# Fitting a nanobody to a TetR family regulator

An aspartate sits in a surface loop of our target, a TetR family transcriptional regulator from Peptoniphilus, placing a negative charge beside a hydrophobic patch formed by helices. The binder is a 120-residue nanobody.

Target sequence: MKDEITESIIECGKNEFLENGFEKASLQEICKKSNITTGAFYRRFKSKTDLFETIVSPSVLSVKNLVSSPNDDVPTFIRKVLNGNQDEDTLLNFFEHRDNIILLLNAAEGTKYAEFFHNVAKSMSDVAYKYLSSMEEAHEISEEELHIFMSSYLQAIFEAVVHAQNKDEYRTYVENLNKFYNWEKILTD

Starting nanobody: QVQLVESGGGLVQPGGSLRLSCAASGFTISEYAMSWVRQAPGEGFEWVSSILADGSTRDGDSAKGRFTTSRDDAKNTLYLQMSNLQPEDTGVYYCATYSWSDFGTIHLSWGQGTQVTVSS

Predicted starting complex, target first:
């Protein structure tokens, strides 16, 4: 169970990371704004790295759930990748984690997440291409085109997260993006 | 590293049975969906069946009524019990899954396959 001190460290840490990025963020400034000693900090977090990872872990899980879930078989997973997020709860969960998604996008240099969204985009396109290449039917899209379209689609979703003022606006942006990216037609023709 | 090793294939007469195994390492098999796919000579891959994280199964048309997918969580092993095999079931059988790294990488993994041959 988190206590009030832990919650304060997380909030002050999030703000410090948003303002300065991970590498330039000051542990001493986080402690000062949280009104704690560095000793009290180290009782709760092993390092600045541990704090950052604790803050962004729910958003990492949210991205994993967008792409796959434990109950998705391979055909279901491919449909989700190719059609984008079709689940309203997953869309809302993204927007609920907006600050942490911004941290992953813009502030993660120096952490294990520095290449996180590049890795997601690349691996989604690699998986989709491997599946399409296994089908006997003609597949019109090249490997490079699939990489370009998947990366641009993911980037457009992330821009929608950053720029939307509320979840209704975000939902509208994503609905329009999904109309624009007509994956079913592109891949079946 | 995720590793999948299929075994249990062989030559069997029409109407026969085989049990395929897929030994998994590098991840906990019960946390993700596991699937069987096959490739007949000169053809593309065909989806055979899946077992989901919650233990429920889904079967492709070719497997319905004849094949049963199960897993042993203690051994981290997936099974495909095949019965009433016909020449059309001849092919290389693979188990497949996908997994995540902490770095955001998704891998669709399958093993090297095990040959099933059904002929008189």
């Amino acid at each position: 169970m988190k206590d009030e001190i832990t919650e304060s460290i997380i909030e002050c840490g999030k703000n410090e990371f948003l303002e300065n990025g991970f590498e330039k963020a000051s542990l001493q400034e986080i402690c000062k704004k949280s009104n704690i000693t560095t000793g009290a900090f180290y009782r709760r977090f092993k390092s600045k790295t541990d704090l950052f990872e604790t803050i962004v872990s729910p958003s990492v899980l949210s991205v994993k759930n967008l792409v796959s879930s434990p109950n998705d078989d391979v055909p279901t997973f491919i449909r989700k990748v190719l059609n984008g997020n079709q689940d309203e709860d997953t869309l809302l969960n993204f927007f609920e984690h907006r600050d942490n998604i911004i941290l992953l996008l813009n502030a993660a240099e120096g952490t294990k997440y520095a290449e996180f969204f590049h890795n997601v985009a690349k691996s989604m396109s690699d998986v989709a291409y491997k599946y399409l290449s296994s089908m006997e039917e003609a597949h019109e899209i090249s490997e490079e085109e699939l990489h370009i379209f998947m990366s641009s689609y993911l980037q457009a979703i992330f821009e929608a997260v950053v720029h939307a003022q509320n979840k209704d606006e975000y939902r509208t942006y994503v609905e329009n993006l999904n109309k624009f990216y007509n994956w079913e037609k592109i891949l079946t023709d | 590293q995720v590793q999948l090793v299929e075994s249990g294939g062989g030559l069997v007469q029409p109407g026969g049975s085989l049990r395929l195994s897929c030994a998994a390492s590098g991840f906990t098999i019960s946390e993700y969906a596991m699937s069987w796919v096959r490739q007949a000579p000169g053809e593309g891959f065909e989806w055979v069946s899946s077992i989901l994280a919650d233990g429920s199964t889904r079967d492709g048309d070719s497997a319905k009524g004849r094949f049963t997918t199960s897993r042993d969580d203690a051994k981290n092993t997936l099974y495909l019990q095949m019965s009433n095999l016909q020449p059309e079931d001849t092919g290389v059988y693979y188990c497949a899954t996908y997994s995540w790294s902490d770095f955001g990488t998704i891998h669709l993994s399958w093993g090297q396959g095990t040959q099933v041959t059904v002929s008189s």

All structures and binding changes here come from computation, not measurement. Numbering runs sequentially along each chain rather than following an antibody scheme.

Initially, the binder's CDR1 and CDR2 loops meet that aspartate, Asp73, and its neighbors. CDR3 lies across the target's helices around Phe77, and framework residues extend the interface. Each variant mutates the current lead, the best design so far.

## Variant 1

Binder Arg58 in CDR2 grazes target Asp73 and Thr76, while Thr105 in CDR3 brushes target Asn119 and Ser123. Is binding preserved with Arg58Lys and Thr105Tyr?

Prediction: Yes, essentially preserved. The starting design remains the current lead.

The lysine forms a salt bridge with target Asp73 and a hydrogen bond to Thr76, and the tyrosine meets target Asn119. Backbone hydrogen bonds lost elsewhere may offset these gains.

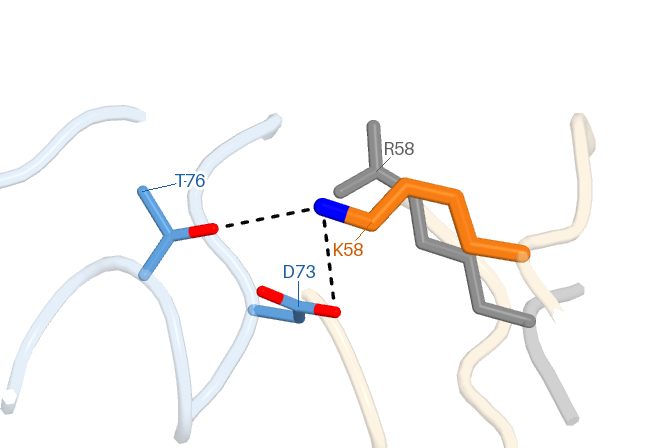
Arg58Lys beside target Asp73 and Thr76, with the old side chain gray, the new one orange and target residues blue. Dashes in these pictures mark polar contacts in a single prediction; the discussion ignores those that don't recur across predictions.

## Variant 2

In CDR3, Tyr98 contacts target Ser68, Asp72, Val74 and Phe77, and Trp100 covers target Lys64, Val67 and Val120. Could Tyr98Ile and Trp100Asn cost the binder some grip?

Prediction: No, the modelled grip tightens greatly. Both mutations are carried forward.

The isoleucine keeps target Val74 and Phe77, while the asparagine touches target Lys64 and hydrogen-bonds to the Ser68 backbone. A compact nonpolar side chain may suit this patch better than tyrosine, though neither mutation is tested alone.

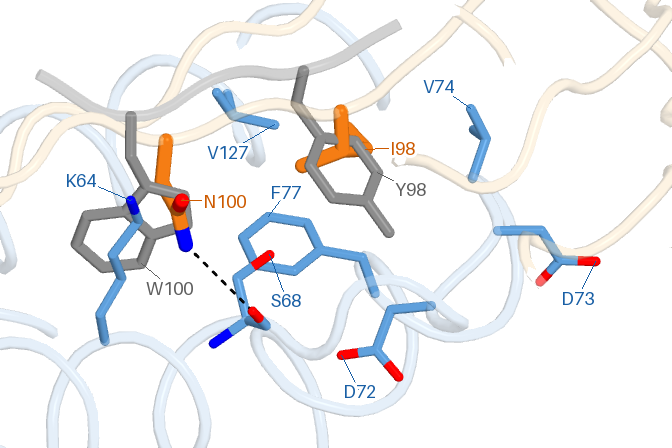
Tyr98Ile and Trp100Asn with target Lys64, Ser68, Val74 and Phe77.

## Variant 3

Binder Ile98 rests on target Val74 and Phe77, Asn100 on target Lys64, and Phe103 on target Lys112 and Tyr113. After Ile98Leu, Asn100Trp and Phe103Val, does binding go down?

Prediction: Yes, computed binding goes down, so the current lead stays.

The tryptophan gains hydrophobic contacts, but the leucine trades target Val74 for Val127 and the valine loses target Tyr113. Those losses may outweigh the added surface.

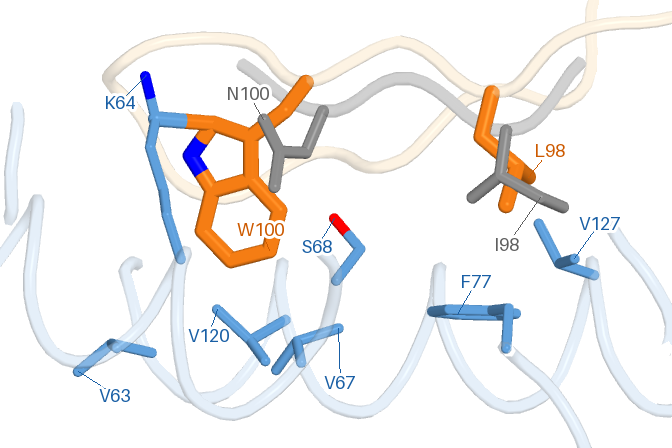
Asn100Trp and Ile98Leu with target Val67, Phe77, Val120 and Val127.

## Variant 4

In CDR1, Glu31 skims target Pro70. Binder Ala33 shares a backbone hydrogen bond with that proline and sits against target Asn71 and Asp73. Does binding survive Glu31Trp and Ala33Asn intact?

Prediction: No, it is expected to fall sharply. Neither mutation is kept.

The variant cannot be placed reliably, so its contacts are unknown. Larger side chains may prevent the two backbones from approaching closely.

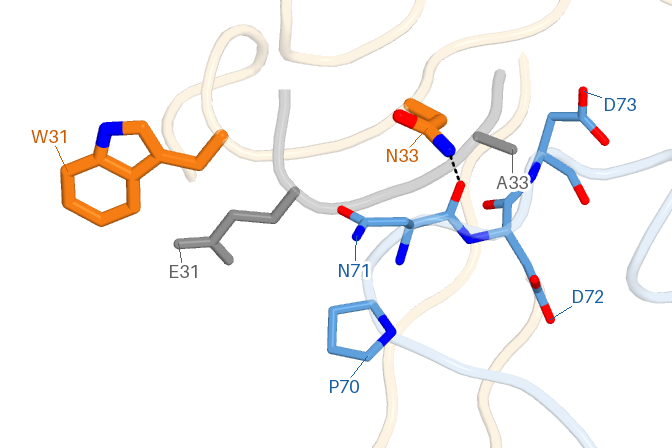
Ala33Asn and Glu31Trp with target Pro70, Asn71 and Asp73.

## Variant 5

Binder Arg58 now pairs with target Asp73, and binder Asp102 with target Lys64. In CDR3, Ile106 lies against target Phe77 and Met124. Could Arg58His, Asp102Tyr and Ile106His loosen the grip?

Prediction: Yes, the modelled grip loosens greatly. The current lead stands.

No dependable binding arrangement emerges. Putting polar histidine against the hydrophobic patch is one plausible cause, although two salt-bridging residues are replaced at the same time.

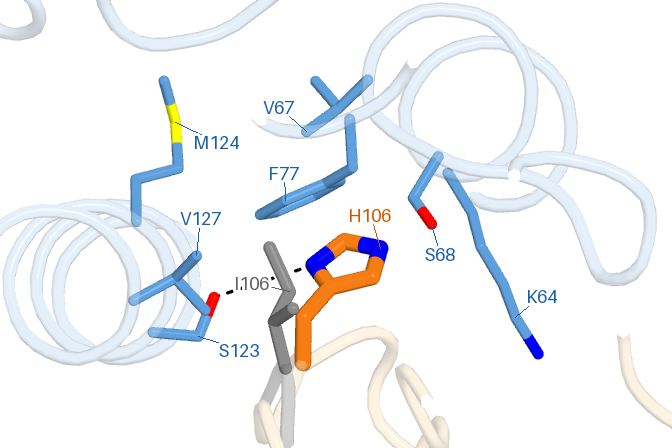
Ile106His with target Phe77, Ser123 and Met124.

## Variant 6

In CDR3, Thr97 has no lasting target contact, Asp102 pairs with target Lys64, and Leu108 leans on target Val127. Does binding drop after Thr97Ser, Asp102Val and Leu108Trp?

Prediction: Yes, predicted binding drops steeply, and the variant is set aside.

The complex is too uncertain to inspect. Tryptophan may be too bulky for the leucine's place, and removing the aspartate's charge could also matter.

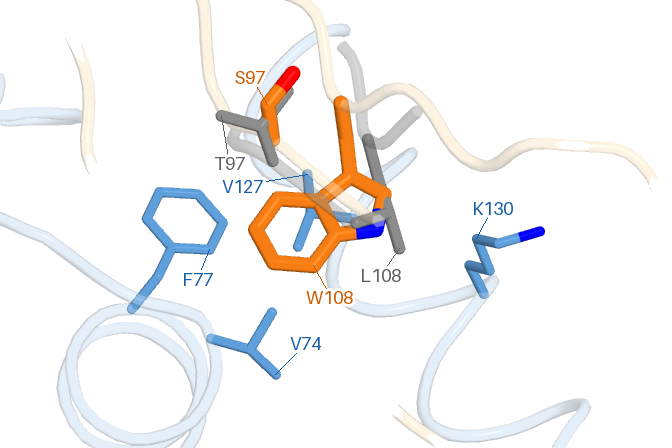
Leu108Trp and Thr97Ser with target Val74, Val127 and Lys130.

## Variant 7

Binder Asp54 only just reaches target Asn71, Asn100 meets target Lys64 and Ser68, and Ile106 contacts target Phe77 and Met124. Is binding preserved with Asp54Asn, Asn100Trp and Ile106Leu?

Prediction: Preserved and improved in the model. All three mutations enter the current lead.

Binder Asn54 gains a backbone hydrogen bond with target Asn71. The tryptophan regains target Val67 and Val120, and the leucine spans target Ser68, Phe77, Ser123 and Val127. Broader hydrophobic coverage probably helps, which suggests that removing tryptophan is not what drives variant 2.

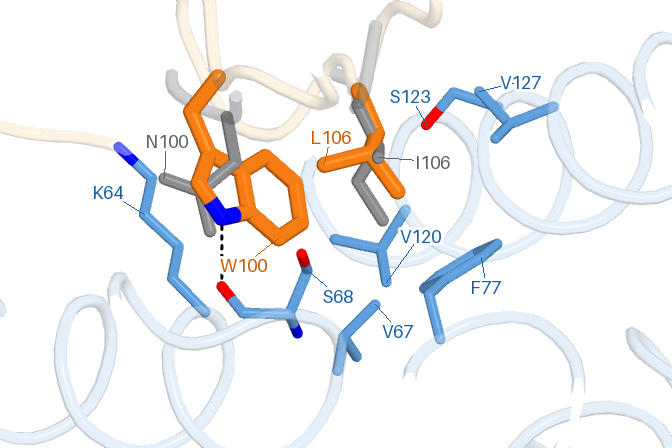
Ile106Leu and Asn100Trp with target Val67, Phe77, Val120 and Val127.

## Variant 8

In CDR2, Ser50 hydrogen-bonds to target Asp73, and Leu52 touches target Asn71 and Asp73. Binder Ile98 sits on target Val74, Phe77 and Val127. Could Ser50Lys, Leu52Tyr and Ile98Leu weaken the hold?

Prediction: Yes, the computed hold is far weaker. Nothing is carried forward.

No trustworthy structure results. Lysine would complement the aspartate's charge, but two enlarged CDR2 side chains may simply crowd the target loop.

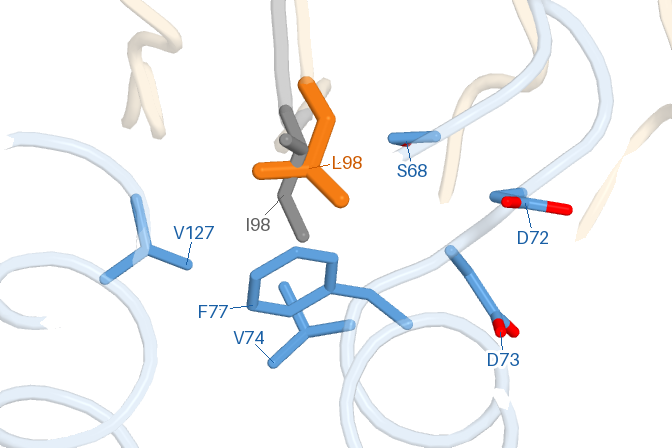
Ile98Leu with target Val74, Phe77 and Val127.

## Variant 9

Binder Phe103 rests on target Lys112, Thr105 brushes target Asn119, and Leu106 reaches from target Ser68 to Val127. After Phe103Val, Thr105Val and Leu106Ile, does binding decline?

Prediction: Yes, it is expected to decline. The current lead is unchanged.

The valines contact target Lys112 and Asn119, while the isoleucine exchanges target Ser68 and Val127 for Met124. Backbone hydrogen bonds to target Pro70 and Ser134 disappear, so the altered CDR3 may shift how the whole binder sits.

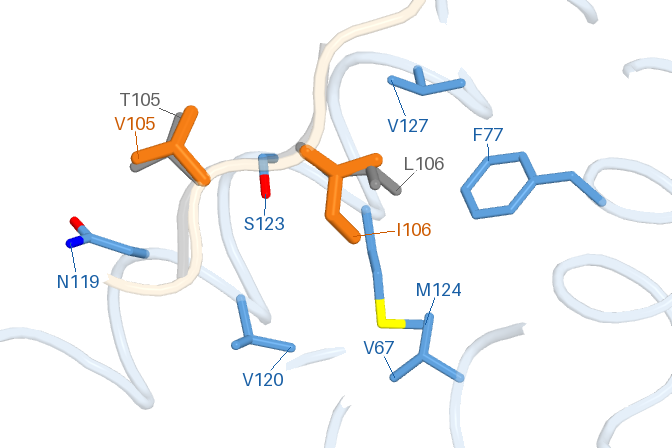
Leu106Ile and Thr105Val with target Phe77, Asn119 and Met124.

## Variant 10

In CDR2, Ala53 makes backbone hydrogen bonds with target Pro70 and Asn71. Binder Phe103 touches target Lys112, and Leu106 covers target Phe77. Is binding maintained with Ala53Ile, Phe103Tyr and Leu106Trp?

Prediction: No, modelled binding is greatly reduced. The variant is dropped.

The isoleucine loses the bond to target Pro70, the tyrosine stays on target Lys112, and the tryptophan reaches target Val67, Val120 and Met124. Binder Leu52 loses its hold on target Asn71 and Asp73, suggesting that added bulk displaces CDR2.

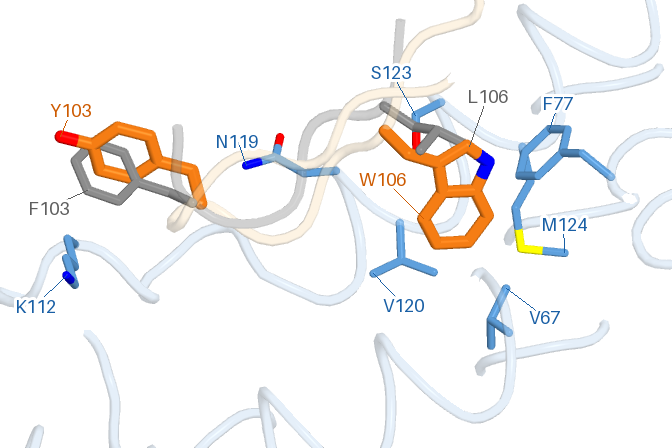
Leu106Trp and Phe103Tyr with target Phe77, Lys112 and Met124.

## Variant 11

Binder Ser50 hydrogen-bonds to target Asp73, and Leu52 lies along target Asn71 and Asp73. Could Ser50Pro and Leu52Phe cost some grip?

Prediction: Yes, the predicted grip is much looser. Neither mutation stays.

Both new residues touch target Asp73, but proline has no hydroxyl to bond with it. Binder Ala53 also loses its backbone hydrogen bonds. Nonpolar contact seems a poor substitute for this polar network.

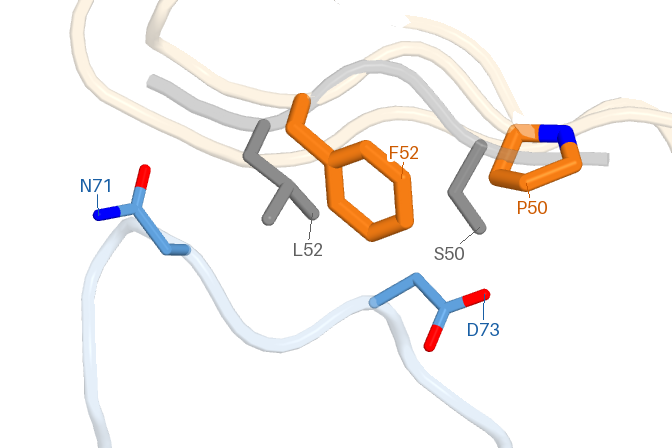
Leu52Phe and Ser50Pro with target Asn71 and Asp73.

## Variant 12

Binder Glu31 grazes target Pro70, Arg58 bonds with target Asp73 and Thr76, and Leu108 nestles among target Val127, Lys130 and Tyr131. Does binding fall after Glu31Ala, Arg58Leu and Leu108Arg?

Prediction: Yes, computed binding falls a long way. The current lead holds.

The new contacts cannot be read with confidence. Arginine at 108 would put positive charge on a largely nonpolar surface beside a target lysine, a likely mismatch.

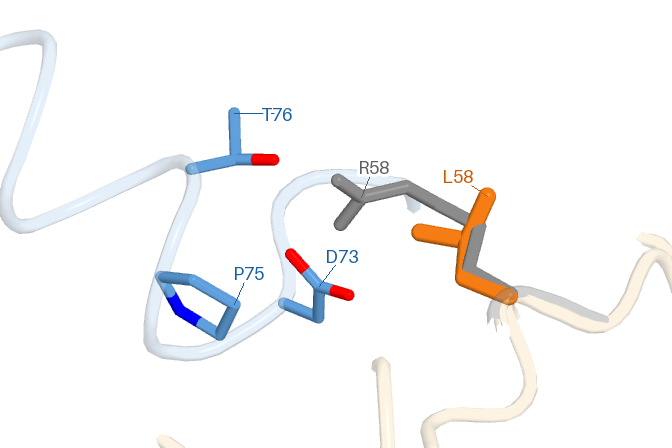
Arg58Leu, laid onto the earlier design's pose, with target Asp73, Pro75 and Thr76.

## Variant 13

In CDR1, Ser35 lightly touches target Asp73 and Val74. Binder Phe103 meets target Lys112, and Leu108 meets target Val127, Lys130 and Tyr131. Is binding preserved with Ser35Thr, Phe103Leu and Leu108Phe?

Prediction: No, a large reduction is expected. None is retained.

The threonine bonds to the target's Val74 backbone, and the new leucine adds target Tyr113. The phenylalanine gains target Val74 but loses Tyr131 and the backbone bond with Lys130. As in variant 6, a ring may fit position 108 poorly.

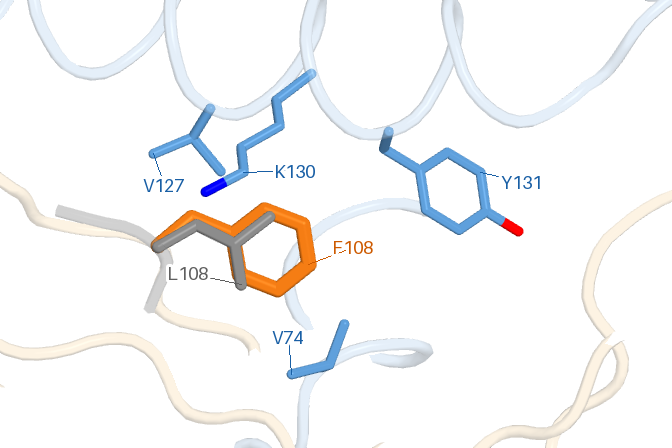
Leu108Phe with target Val74, Val127, Lys130 and Tyr131.

## Variant 14

Binder Ile98 covers target Val74, Phe77 and Val127, Phe103 touches target Lys112, and Gly104 shares a backbone hydrogen bond with target Val120. Could Ile98Asn, Phe103Tyr and Gly104Val weaken the grip?

Prediction: Yes, the modelled grip loosens. The current lead remains.

The tyrosine makes a backbone hydrogen bond with target Lys64, and the valine meets target Tyr113, Phe116 and Asn119. The polar asparagine scarcely engages the hydrophobic patch, which may explain the loss.

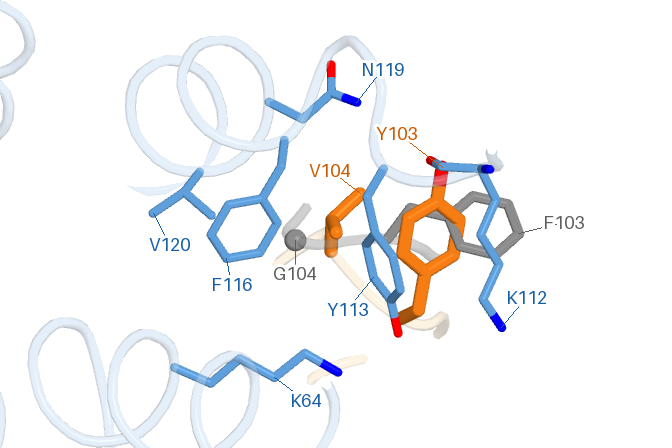
Gly104Val and Phe103Tyr with target Lys64, Tyr113 and Phe116.

## Variant 15

Binder Asn54 bonds with target Asn71, Ile98 contacts target Val74, Phe77 and Val127, and Phe103 lies on target Lys112. After Asn54Asp, Ile98Leu and Phe103Pro, does binding go down?

Prediction: No, computed binding stays about level, so the current lead is kept.

The aspartate only brushes target Asn71 and the leucine retains just target Phe77, but the proline adds target Tyr113. A salt bridge from binder Asp102 to target Lys64 may help compensate.

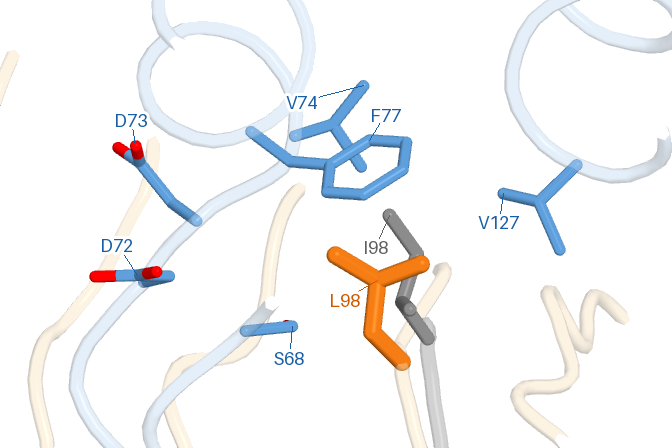
Ile98Leu with target Val74, Phe77 and Val127.

## Variant 16

Binder Arg58 forms a salt bridge with target Asp73, and Gly104 bonds to the target's Val120 backbone. Is binding preserved with Arg58His and Gly104Asp?

Prediction: Yes, essentially preserved in the model. The current lead does not change.

The histidine hardly reaches target Asp73, while the new aspartate pairs with target Lys64 and touches Phe116. One salt bridge may replace the other, or neither may contribute much.

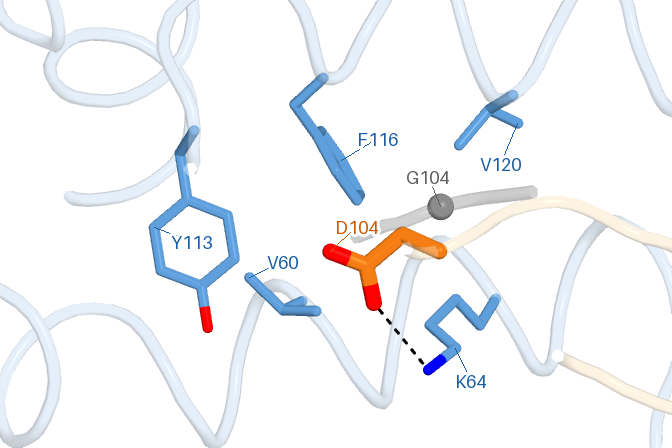
Gly104Asp with target Lys64, Phe116 and Val120.

## Variant 17

In CDR3, Ser99 has no persistent target contact, Phe103 rests on target Lys112, and Gly104 bonds to target Val120. Could Ser99Thr, Phe103Tyr and Gly104Ser cost the binder some grip?

Prediction: No, the predicted grip tightens. This variant becomes the current lead.

The tyrosine hydrogen-bonds to the target's Lys112 backbone and spreads over Tyr113 and Phe116. The serine touches target Phe116 and makes a backbone bond with Ser123, while the threonine finds no steady partner. Better coverage of these target aromatics plausibly helps, but tyrosine also appears in variants 10 and 14, so the gain belongs to the combination.

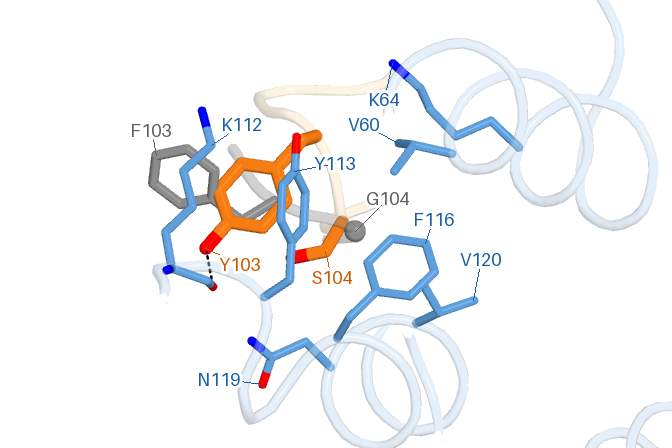
Phe103Tyr and Gly104Ser with target Lys112, Tyr113 and Phe116.

## What this target wants

Variant 17 is the best design overall and is predicted to bind far better than the start. It carries Asp54Asn, Tyr98Ile, Ser99Thr, Phe103Tyr, Gly104Ser and Ile106Leu.

Final sequence: QVQLVESGGGLVQPGGSLRLSCAASGFTISEYAMSWVRQAPGEGFEWVSSILANGSTRDGDSAKGRFTTSRDDAKNTLYLQMSNLQPEDTGVYYCATITWSDYSTLHLSWGQGTQVTVSS

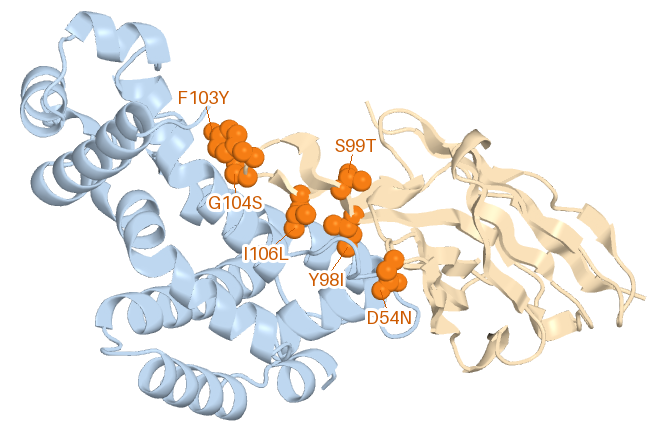
The final complex, with the target pale blue, the binder pale orange and side chains that differ from the start as orange spheres.

On the target's hydrophobic surface around Phe77 and Val127, the predictions favor medium-sized aliphatic side chains: binder Ile98, Leu106 and Leu108, with Trp100 alongside on target Lys64 and Val67. Near target Tyr113 and Phe116, they favor binder Tyr103 paired with a small Ser104.

At the target loop from Pro70 to Asp73, they favor a close, hydrogen-bonded fit, made by the binder's small Ala33, Ser50 and Ala53 together with Leu52 and Asn54. Binder position 58 appears more forgiving, since lysine and histidine each occur in a variant that holds level.

The predictions argue against enlarging the residues facing that loop, placing rings at binder positions 106 or 108, or introducing polarity at 98 or charge at 108. Because every variant combines mutations, each of these preferences remains an inference.